# Substitutions in a minibinder for a Trapa bHLH transcription factor

The target is a plant bHLH transcription factor ACT-like domain-containing protein from Trapa.

Target sequence: MEVSVETIDKGGFRVRMHSDTDCPGLLVLILEAFEGLGLEVSNARVSCEDSFHLEAVGGEDQKKDGVDAQKVKKTVLQAFKKWSES

Starting binder sequence: GKREKIIPIEDAPPGSPLPPPPEEVDKYMKLPELKGKTLAEAVAIMEKEADKLAKELIEQGEEEVYIVMPYPVKVKGKWKLIIYRRKYEKEN

The two are predicted to dock like this:
Amino acid sequence: MEVSVETIDKGGFRVRMHSDTDCPGLLVLILEAFEGLGLEVSNARVSCEDSFHLEAVGGEDQKKDGVDAQKVKKTVLQAFKKWSES
Amino acid sequence: GKREKIIPIEDAPPGSPLPPPPEEVDKYMKLPELKGKTLAEAVAIMEKEADKLAKELIEQGEEEVYIVMPYPVKVKGKWKLIIYRRKYEKEN
Repeated sequence: MEVSVETIDKGGFRVRMHSDTDCPGLLVLILEAFEGLGLEVSNARVSCEDSFHLEAVGGEDQKKDGVDAQKVKKTVLQAFKKWSES
Repeated sequence: GKREKIIPIEDAPPGSPLPPPPEEVDKYMKLPELKGKTLAEAVAIMEKEADKLAKELIEQGEEEVYIVMPYPVKVKGKWKLIIYRRKYEKEN
């Protein structure tokens, strides 16, 4: 699983995820991760064929109390770990 | 096991159903089952209902089923849709 998180204009975050295998049910866990951080998702794209690809933007125009890209990435990776253990 | 493939709408076969217009998506988000749900909860419900419908159609004799679902990703002021198709096939 490859994960990158970028800060973007308006103080939001762009999350990109890629895996060479399909990850059914992972999208819900990623959305829950955004909720847990208090970040409102403004858009997301998911492609799940023989691989998993996600691109999501959240947290635009929000206060960033204690939330930076590193924390977002860590939280998303924890969601993937939870998915992989289920 | 069943095979599940999700096809982004831009990669869907010709003649596949078009995504619904935004005003119709808002109607779906007002369904009693989705009232008071978070985005994650709403997506989980929709994925579960899509899987159930596809399995029923395959059991009725369909060889392939494509389920098109809108994923609403914004609740304040603007709708953003994540459109995907899941392909379900008979095993073997």

All structures here are computer models, and every effect on binding is predicted from them rather than measured.

## p.Ile6Met + p.Thr38Asn

With p.Ile6Met + p.Thr38Asn, predicted binding suffers. Both positions lie in binder loops. Ile6 has no regular contact with the target, while Thr38 rests against the target's Glu35 and hydrogen-bonds to it. The variant cannot be placed reliably on the target. Disturbing Thr38 is a plausible cause, but the two effects cannot be separated. The starting sequence remains the working design.

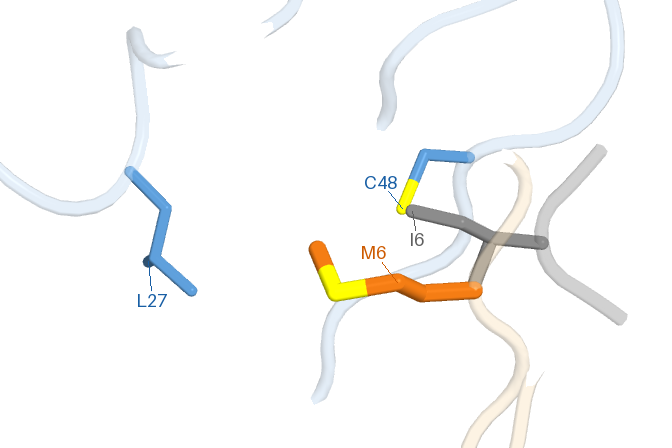
Binder substitution p.Ile6Met, with the old side chain in gray, the new one in orange, and target residues Leu27 and Cys48 in blue. Dashes in these pictures mark polar contacts in a single prediction; some don't hold up in repeat predictions, and the text doesn't count them.

## p.Glu47Lys + p.Val73Ile

Introducing p.Glu47Lys + p.Val73Ile weakens predicted binding. Glu47, on the binder's second helix, only grazes the target's Leu27 and Val28, and Val73, on its first strand, makes no lasting contact. The model finds no convincing arrangement for the variant, which such faint contacts do not explain. Neither change is kept.

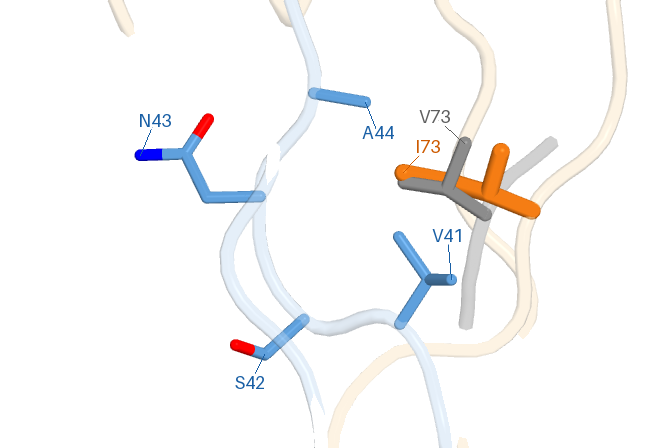
Binder substitution p.Val73Ile, with the target's Val41 through Ala44.

## p.Lys80Glu

Following p.Lys80Glu, the target is expected to be bound about as well as before. On the binder's second strand, lysine and glutamate both lean on the target's Ser42, which suggests that the sign of the charge matters little here. Elsewhere, binder Tyr66 meets target Glu49, and binder Lys76 hydrogen-bonds to the backbone of target Glu60, without a net benefit. Lys80 stays.

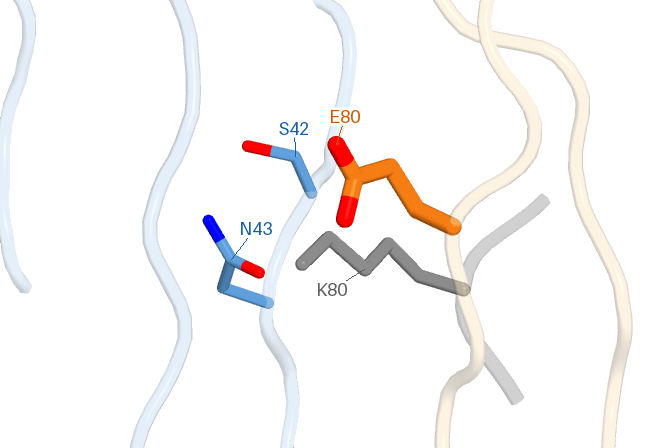
Binder substitution p.Lys80Glu, with target residues Ser42 and Asn43.

## p.Ala40His

The binder bearing p.Ala40His performs like the working design in the predictions. Ala40, on the binder's second helix, touches the target's Leu31. Histidine also reaches Val28, Glu32 and Glu35 on that target helix, hydrogen-bonding to Glu35. Meanwhile, binder Thr38 loses its close fit against Glu35, and binder Lys80 leaves target Ser42. Gains and losses may cancel, and alanine is retained.

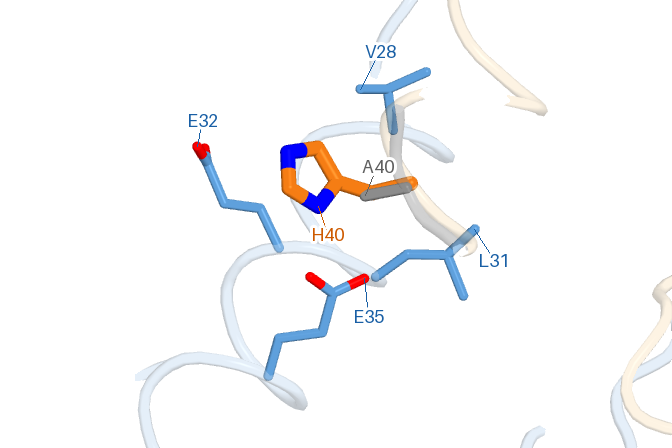
Binder substitution p.Ala40His, with target residues Val28, Leu31, Glu32 and Glu35.

## p.Ala40Ile + p.Lys74Asn

The computed verdict on p.Ala40Ile + p.Lys74Asn is detrimental. A branched, nonpolar side chain replaces the alanine facing target Leu31, while binder Lys74, on the first strand, has no regular target partner. No dependable complex emerges. Isoleucine may fit poorly where the flat, polar histidine is tolerated, though the change at 74 could also be responsible. Both are dropped.

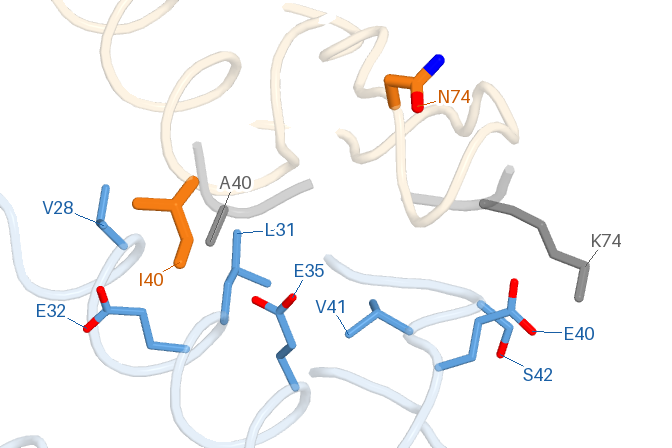
Binder substitutions p.Ala40Ile + p.Lys74Asn, with target residues including Leu31, Glu35, Glu40 and Ser42.

## p.Ala40Glu

Predicted binding under p.Ala40Glu is impaired, and the binder no longer settles into a clear position. The histidine variant shows that a longer side chain here reaches the target's Glu32 and Glu35. Glutamate would probably be repelled by them, and it is a poor partner for nonpolar target Leu31. The working design keeps alanine.

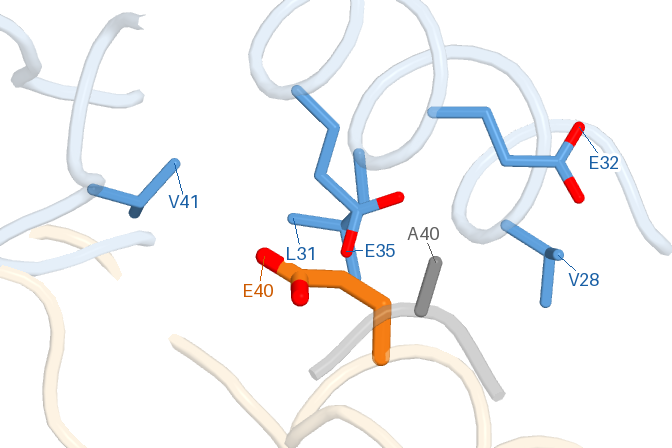
Binder substitution p.Ala40Glu laid onto the earlier design's pose, with target residues Val28, Leu31, Glu32, Glu35 and Val41.

## p.Ala44Tyr + p.Ile83Glu

With p.Ala44Tyr + p.Ile83Glu, predicted binding improves. On the binder's second helix, Tyr44 only brushes target Val28, as alanine did. On the second strand, Ile83 had no stable contact, but Glu83 lies along the target's Arg45 and forms a salt bridge with it. Its backbone also hydrogen-bonds to those of target Ala44 and Val46, as neighboring strands do in a β-sheet.

The binder shifts on the target, and its Tyr66 meets target Glu49. The contacts point toward position 83, but neither substitution is tested alone. The pair becomes part of the working design.

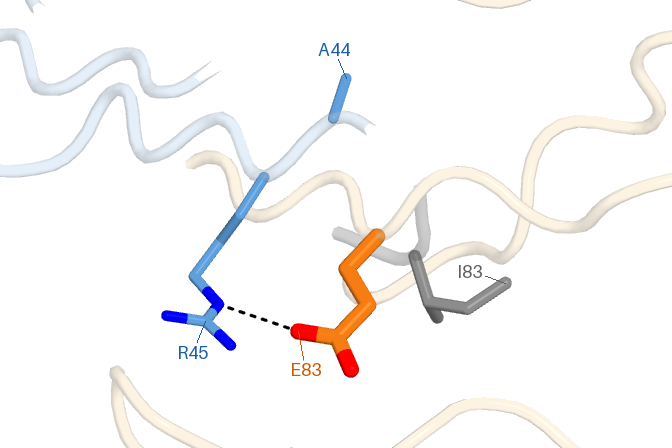
Binder substitution p.Ile83Glu, with target residues Ala44 and Arg45.

## p.Glu83Leu

Introducing p.Glu83Leu greatly weakens predicted binding. Binder Glu83 supplies both strand pairing and a salt bridge to target Arg45, and with leucine the model cannot place the binder with any certainty. Leucine has the same backbone groups, so the likely problem is a purely nonpolar side chain beside the charged arginine. Glu83 stays.

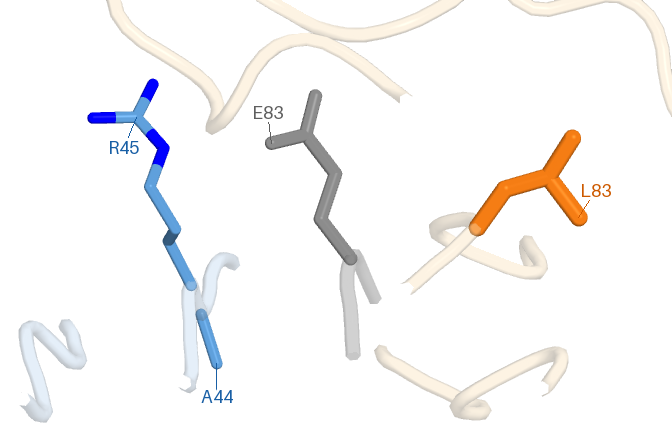
Binder substitution p.Glu83Leu laid onto the earlier design's pose, with target residues Ala44 and Arg45.

## p.Lys80Val

Following p.Lys80Val, the target is expected to be bound better than by the working design. Lysine touches target Ser42, and valine adds target Val41. Nearby, binder Lys78 forms a salt bridge with target Glu40, binder Leu81 pairs its backbone with target Ser42, and binder Tyr84 settles against target Val46, although binder Ile82 eases away from target Ala44.

Valine is nonpolar and favors β-strands, so it may offer a fit and a steadiness that neither lysine nor glutamate provides. It is carried forward.

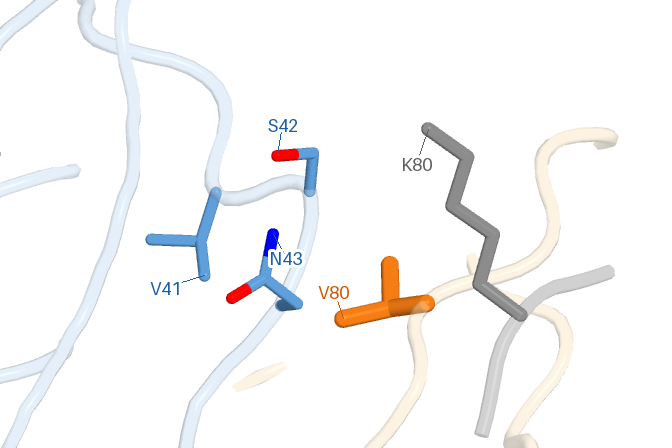
Binder substitution p.Lys80Val, with target residues Val41, Ser42 and Asn43.

## p.Tyr71Phe

The binder bearing p.Tyr71Phe far outperforms the working design in the predictions. Position 71 is on the binder's first strand, and neither ring makes consistent contact with the target, so the contacts do not explain the gain. Removing the hydroxyl might help the binder's own packing, but that is conjecture. Phe71 joins the working design.

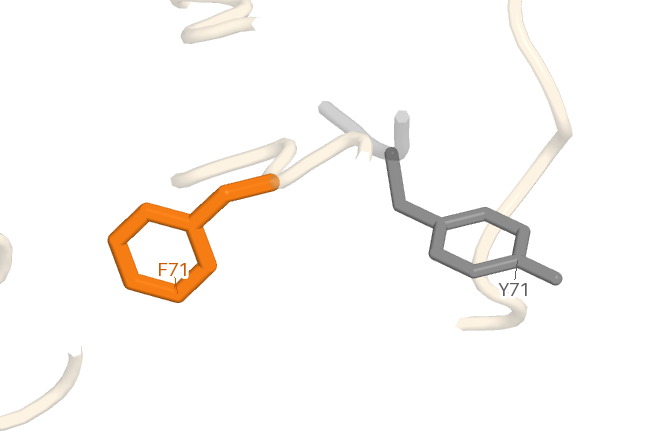
Binder substitution p.Tyr71Phe, with no target residue close enough to be drawn.

## p.Lys30Asp + p.Leu81Glu

The computed verdict on p.Lys30Asp + p.Leu81Glu is unfavorable. Binder loop position 30 stays out of the interface with either residue. On the second strand, Glu81 keeps leucine's backbone hydrogen bonds to target Ser42 and Ala44 and adds a contact with target Asn43. No lost contact accounts for the decline, and either substitution could contribute. Both are discarded.

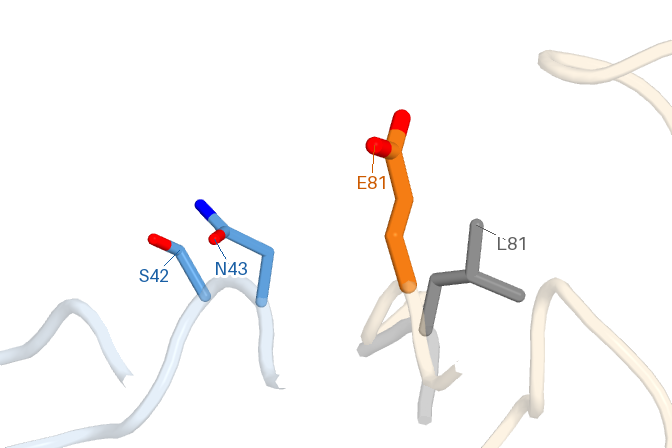
Binder substitution p.Leu81Glu, with target residues Ser42 and Asn43.

## p.Glu63Asp + p.Leu81Glu

Predicted binding under p.Glu63Asp + p.Leu81Glu is severely impaired. Binder loop position 63 has no regular target partner before or after, and Glu81 again preserves the backbone pairing. Farther along the strand, binder Lys87 loses its close fit against target Asp50. Suspicion falls on the recurring glutamate, though this pair cannot isolate it. The working design is unchanged.

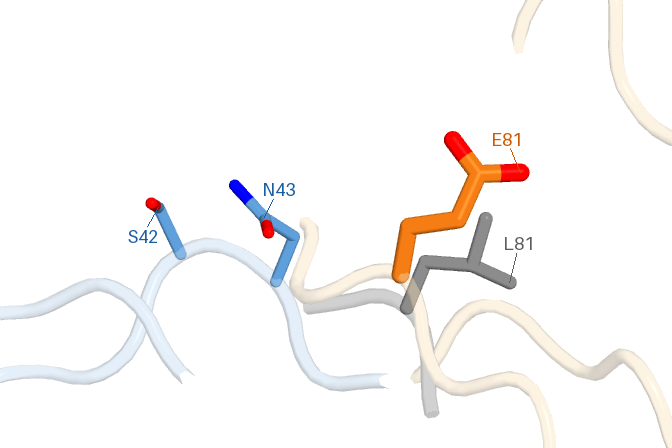
The binder's p.Leu81Glu substitution, shown with the target's Ser42 and Asn43.

## p.Pro70Ile

With p.Pro70Ile, predicted binding suffers. Neither residue at this first-strand position engages the target, yet binder Tyr84 leaves target Leu27, and binder Lys87 and Glu89 draw back from target Asp50. Proline restricts the backbone, so it may help hold the binding strand in position indirectly. Pro70 stays.

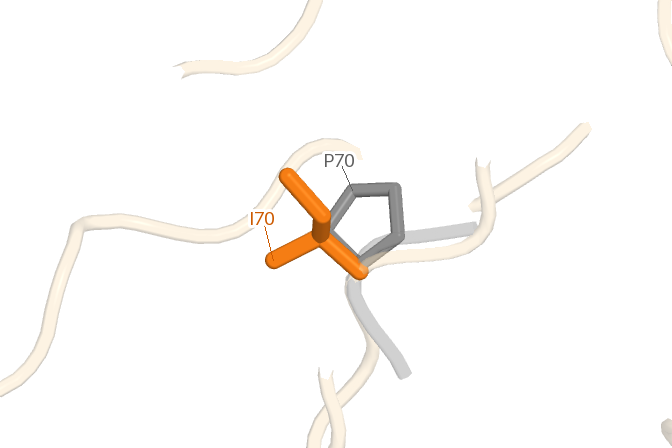
Binder substitution p.Pro70Ile, with no target residue near enough to appear.

## p.Leu81Glu

Introduced alone, p.Leu81Glu sharply weakens predicted binding. The backbone bonds to target Ser42 and Ala44 persist, and glutamate touches target Asn43, so the contacts offer no clear explanation. Leucine may support the binder's fold or shelter the strand pairing from water in a way a charged residue cannot. This substitution could by itself account for both earlier declines involving it, and Leu81 is retained.

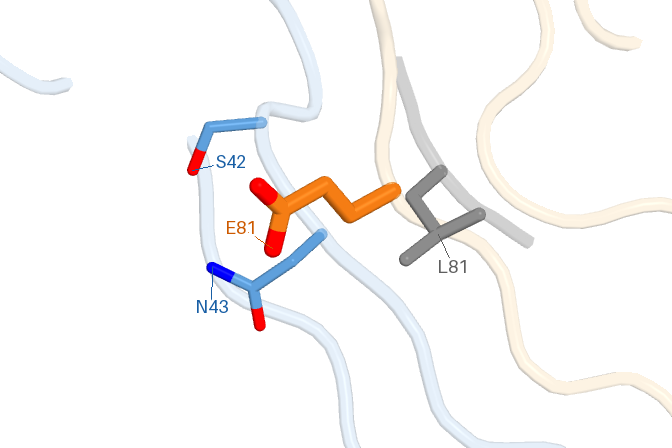
Binder substitution p.Leu81Glu, drawn with Ser42 and Asn43 of the target.

## p.Val43Asp + p.Lys87Tyr

Following p.Val43Asp + p.Lys87Tyr, the target is expected to be bound far worse. Val43, on the binder's second helix, nestles against target Leu27 and Leu31. Binder Lys87 pairs its backbone with target Cys48, lies against target Glu49 and Asp50, and forms a salt bridge with the latter.

The variant yields no trustworthy complex. Aspartate puts a charge into a nonpolar patch, and tyrosine removes one that complements an acidic loop. Either could be costly, and neither is kept.

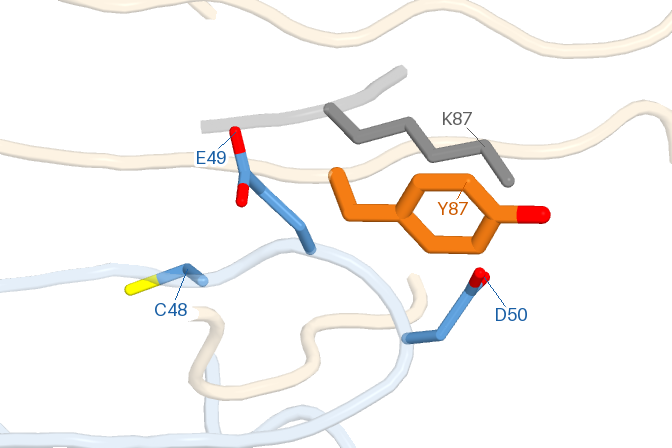
Binder substitution p.Lys87Tyr laid onto the earlier design's pose, with target residues Cys48, Glu49 and Asp50.

## p.Ile82Leu

The binder bearing p.Ile82Leu underperforms the working design in the predictions. Ile82, on the second strand, only skims target Ala44 and Val46. Leucine sits more firmly on Ala44, and binder Thr38 regains its fit against target Glu35, but binder Arg86 and Lys87 loosen from target Pro24 and Asp50, respectively. Isoleucine's branching near the backbone may keep the strand better aligned, and it stays.

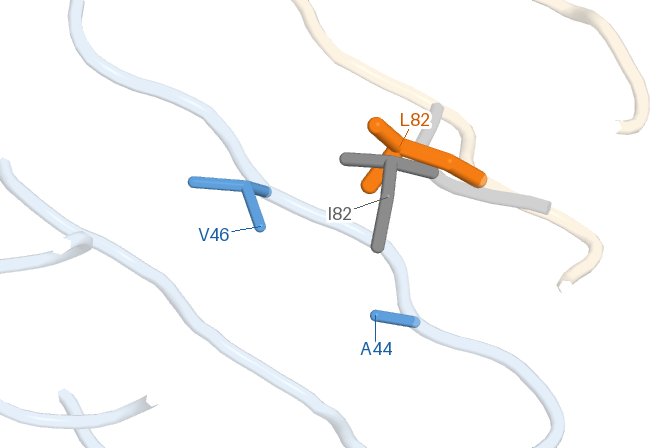
Binder substitution p.Ile82Leu, with target residues Ala44 and Val46.

## p.Glu83Phe

The computed verdict on p.Glu83Phe is detrimental. Like glutamate, phenylalanine lies against target Arg45 and keeps the backbone bonds to target Ala44 and Val46, but binder Lys87 loses its close contact with target Asp50. Together with the leucine variant, this suggests that a polar side chain better suits the arginine. Glu83 remains.

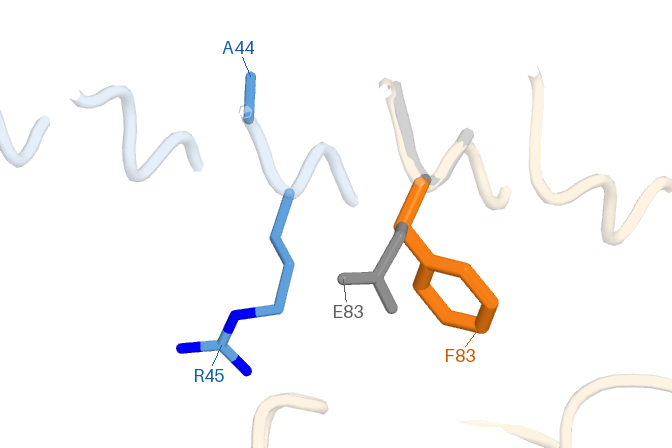
Binder substitution p.Glu83Phe, with target residues Ala44 and Arg45.

## p.Glu83Gln

Predicted binding under p.Glu83Gln is preserved. Glutamine keeps the same backbone pairing and the same contact with target Arg45. In the current working design, Glu83 no longer shows a regular salt bridge to that arginine, so polarity and shape seem to count for more than charge. With nothing gained, glutamate stays.

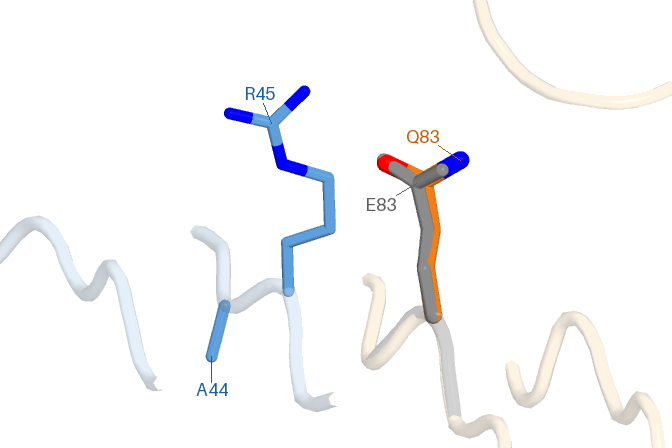
Binder substitution p.Glu83Gln, with target residues Ala44 and Arg45.

## p.Leu81Lys + p.Lys87Arg

With p.Leu81Lys + p.Lys87Arg, predicted binding suffers greatly. Binder Lys81 still pairs with target Ser42 and Ala44. Binder Arg87 retains the backbone bond to target Cys48, the contact with Glu49 and the salt bridge to Asp50, although it fits less closely against Asp50. Binder Glu89 also moves away from that like-charged residue. The decline is consistent with position 81 disfavoring either charge, but arginine may contribute too. Neither change is adopted.

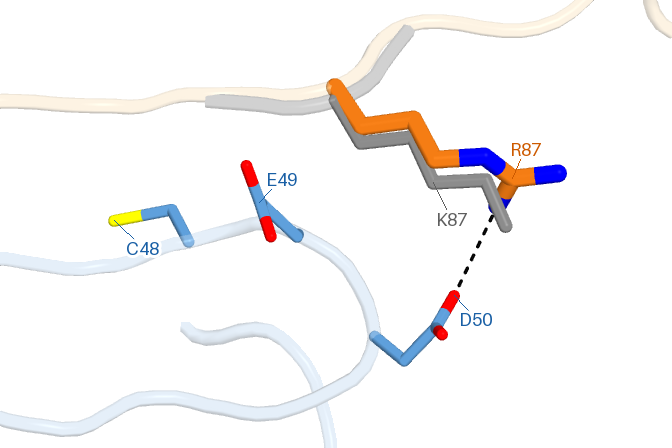
Binder substitution p.Lys87Arg, with target residues Cys48, Glu49 and Asp50.

## The final design

The best design overall carries p.Ala44Tyr + p.Tyr71Phe + p.Lys80Val + p.Ile83Glu. It is predicted to bind far better than the starting binder, and its interface is modelled with confidence.

Final binder sequence: GKREKIIPIEDAPPGSPLPPPPEEVDKYMKLPELKGKTLAEAVYIMEKEADKLAKELIEQGEEEVYIVMPFPVKVKGKWVLIEYRRKYEKEN

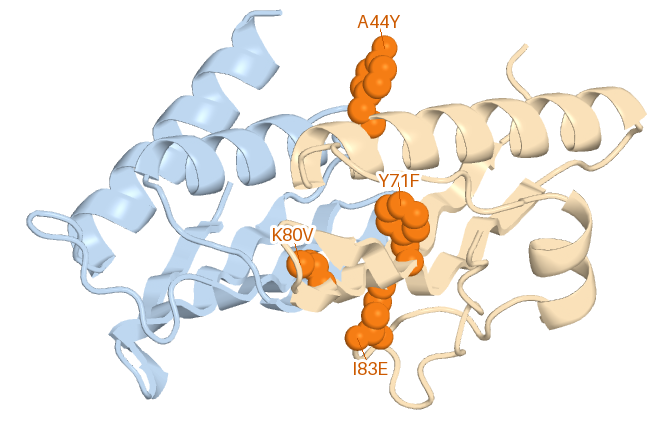
The whole final complex, with the target in pale blue, the binder in pale orange, and side chains that differ from the start as orange spheres.

## What this target wants from a binder

The predictions favor a binder strand that pairs with the target's Ser42 to Cys48 strand, through the backbones of binder positions 81, 83, 85 and 87. Along it, they prefer valine at 80, leucine at 81, isoleucine at 82, and polar glutamate or glutamine at 83, beside target Arg45.

Nonpolar contacts flank this pairing. Binder Leu39, Val43, Tyr44 and Tyr84 together cover the target's Leu27, Val28, Leu31, Val41 and Val46. Positive charges meet the acidic loops, with binder Lys78, Arg86 and Lys87 facing target Glu40, Asp22 and Asp50, respectively. Most of these roles are read from the model and have not been tested singly. Away from the interface, the predictions favor Pro70 and especially Phe71.

They argue against glutamate at binder positions 40 and 81, against leucine or phenylalanine at 83, and against leucine at 82. On the weaker evidence of paired substitutions, they also discourage aspartate at 43, lysine at 81 and replacing Lys87.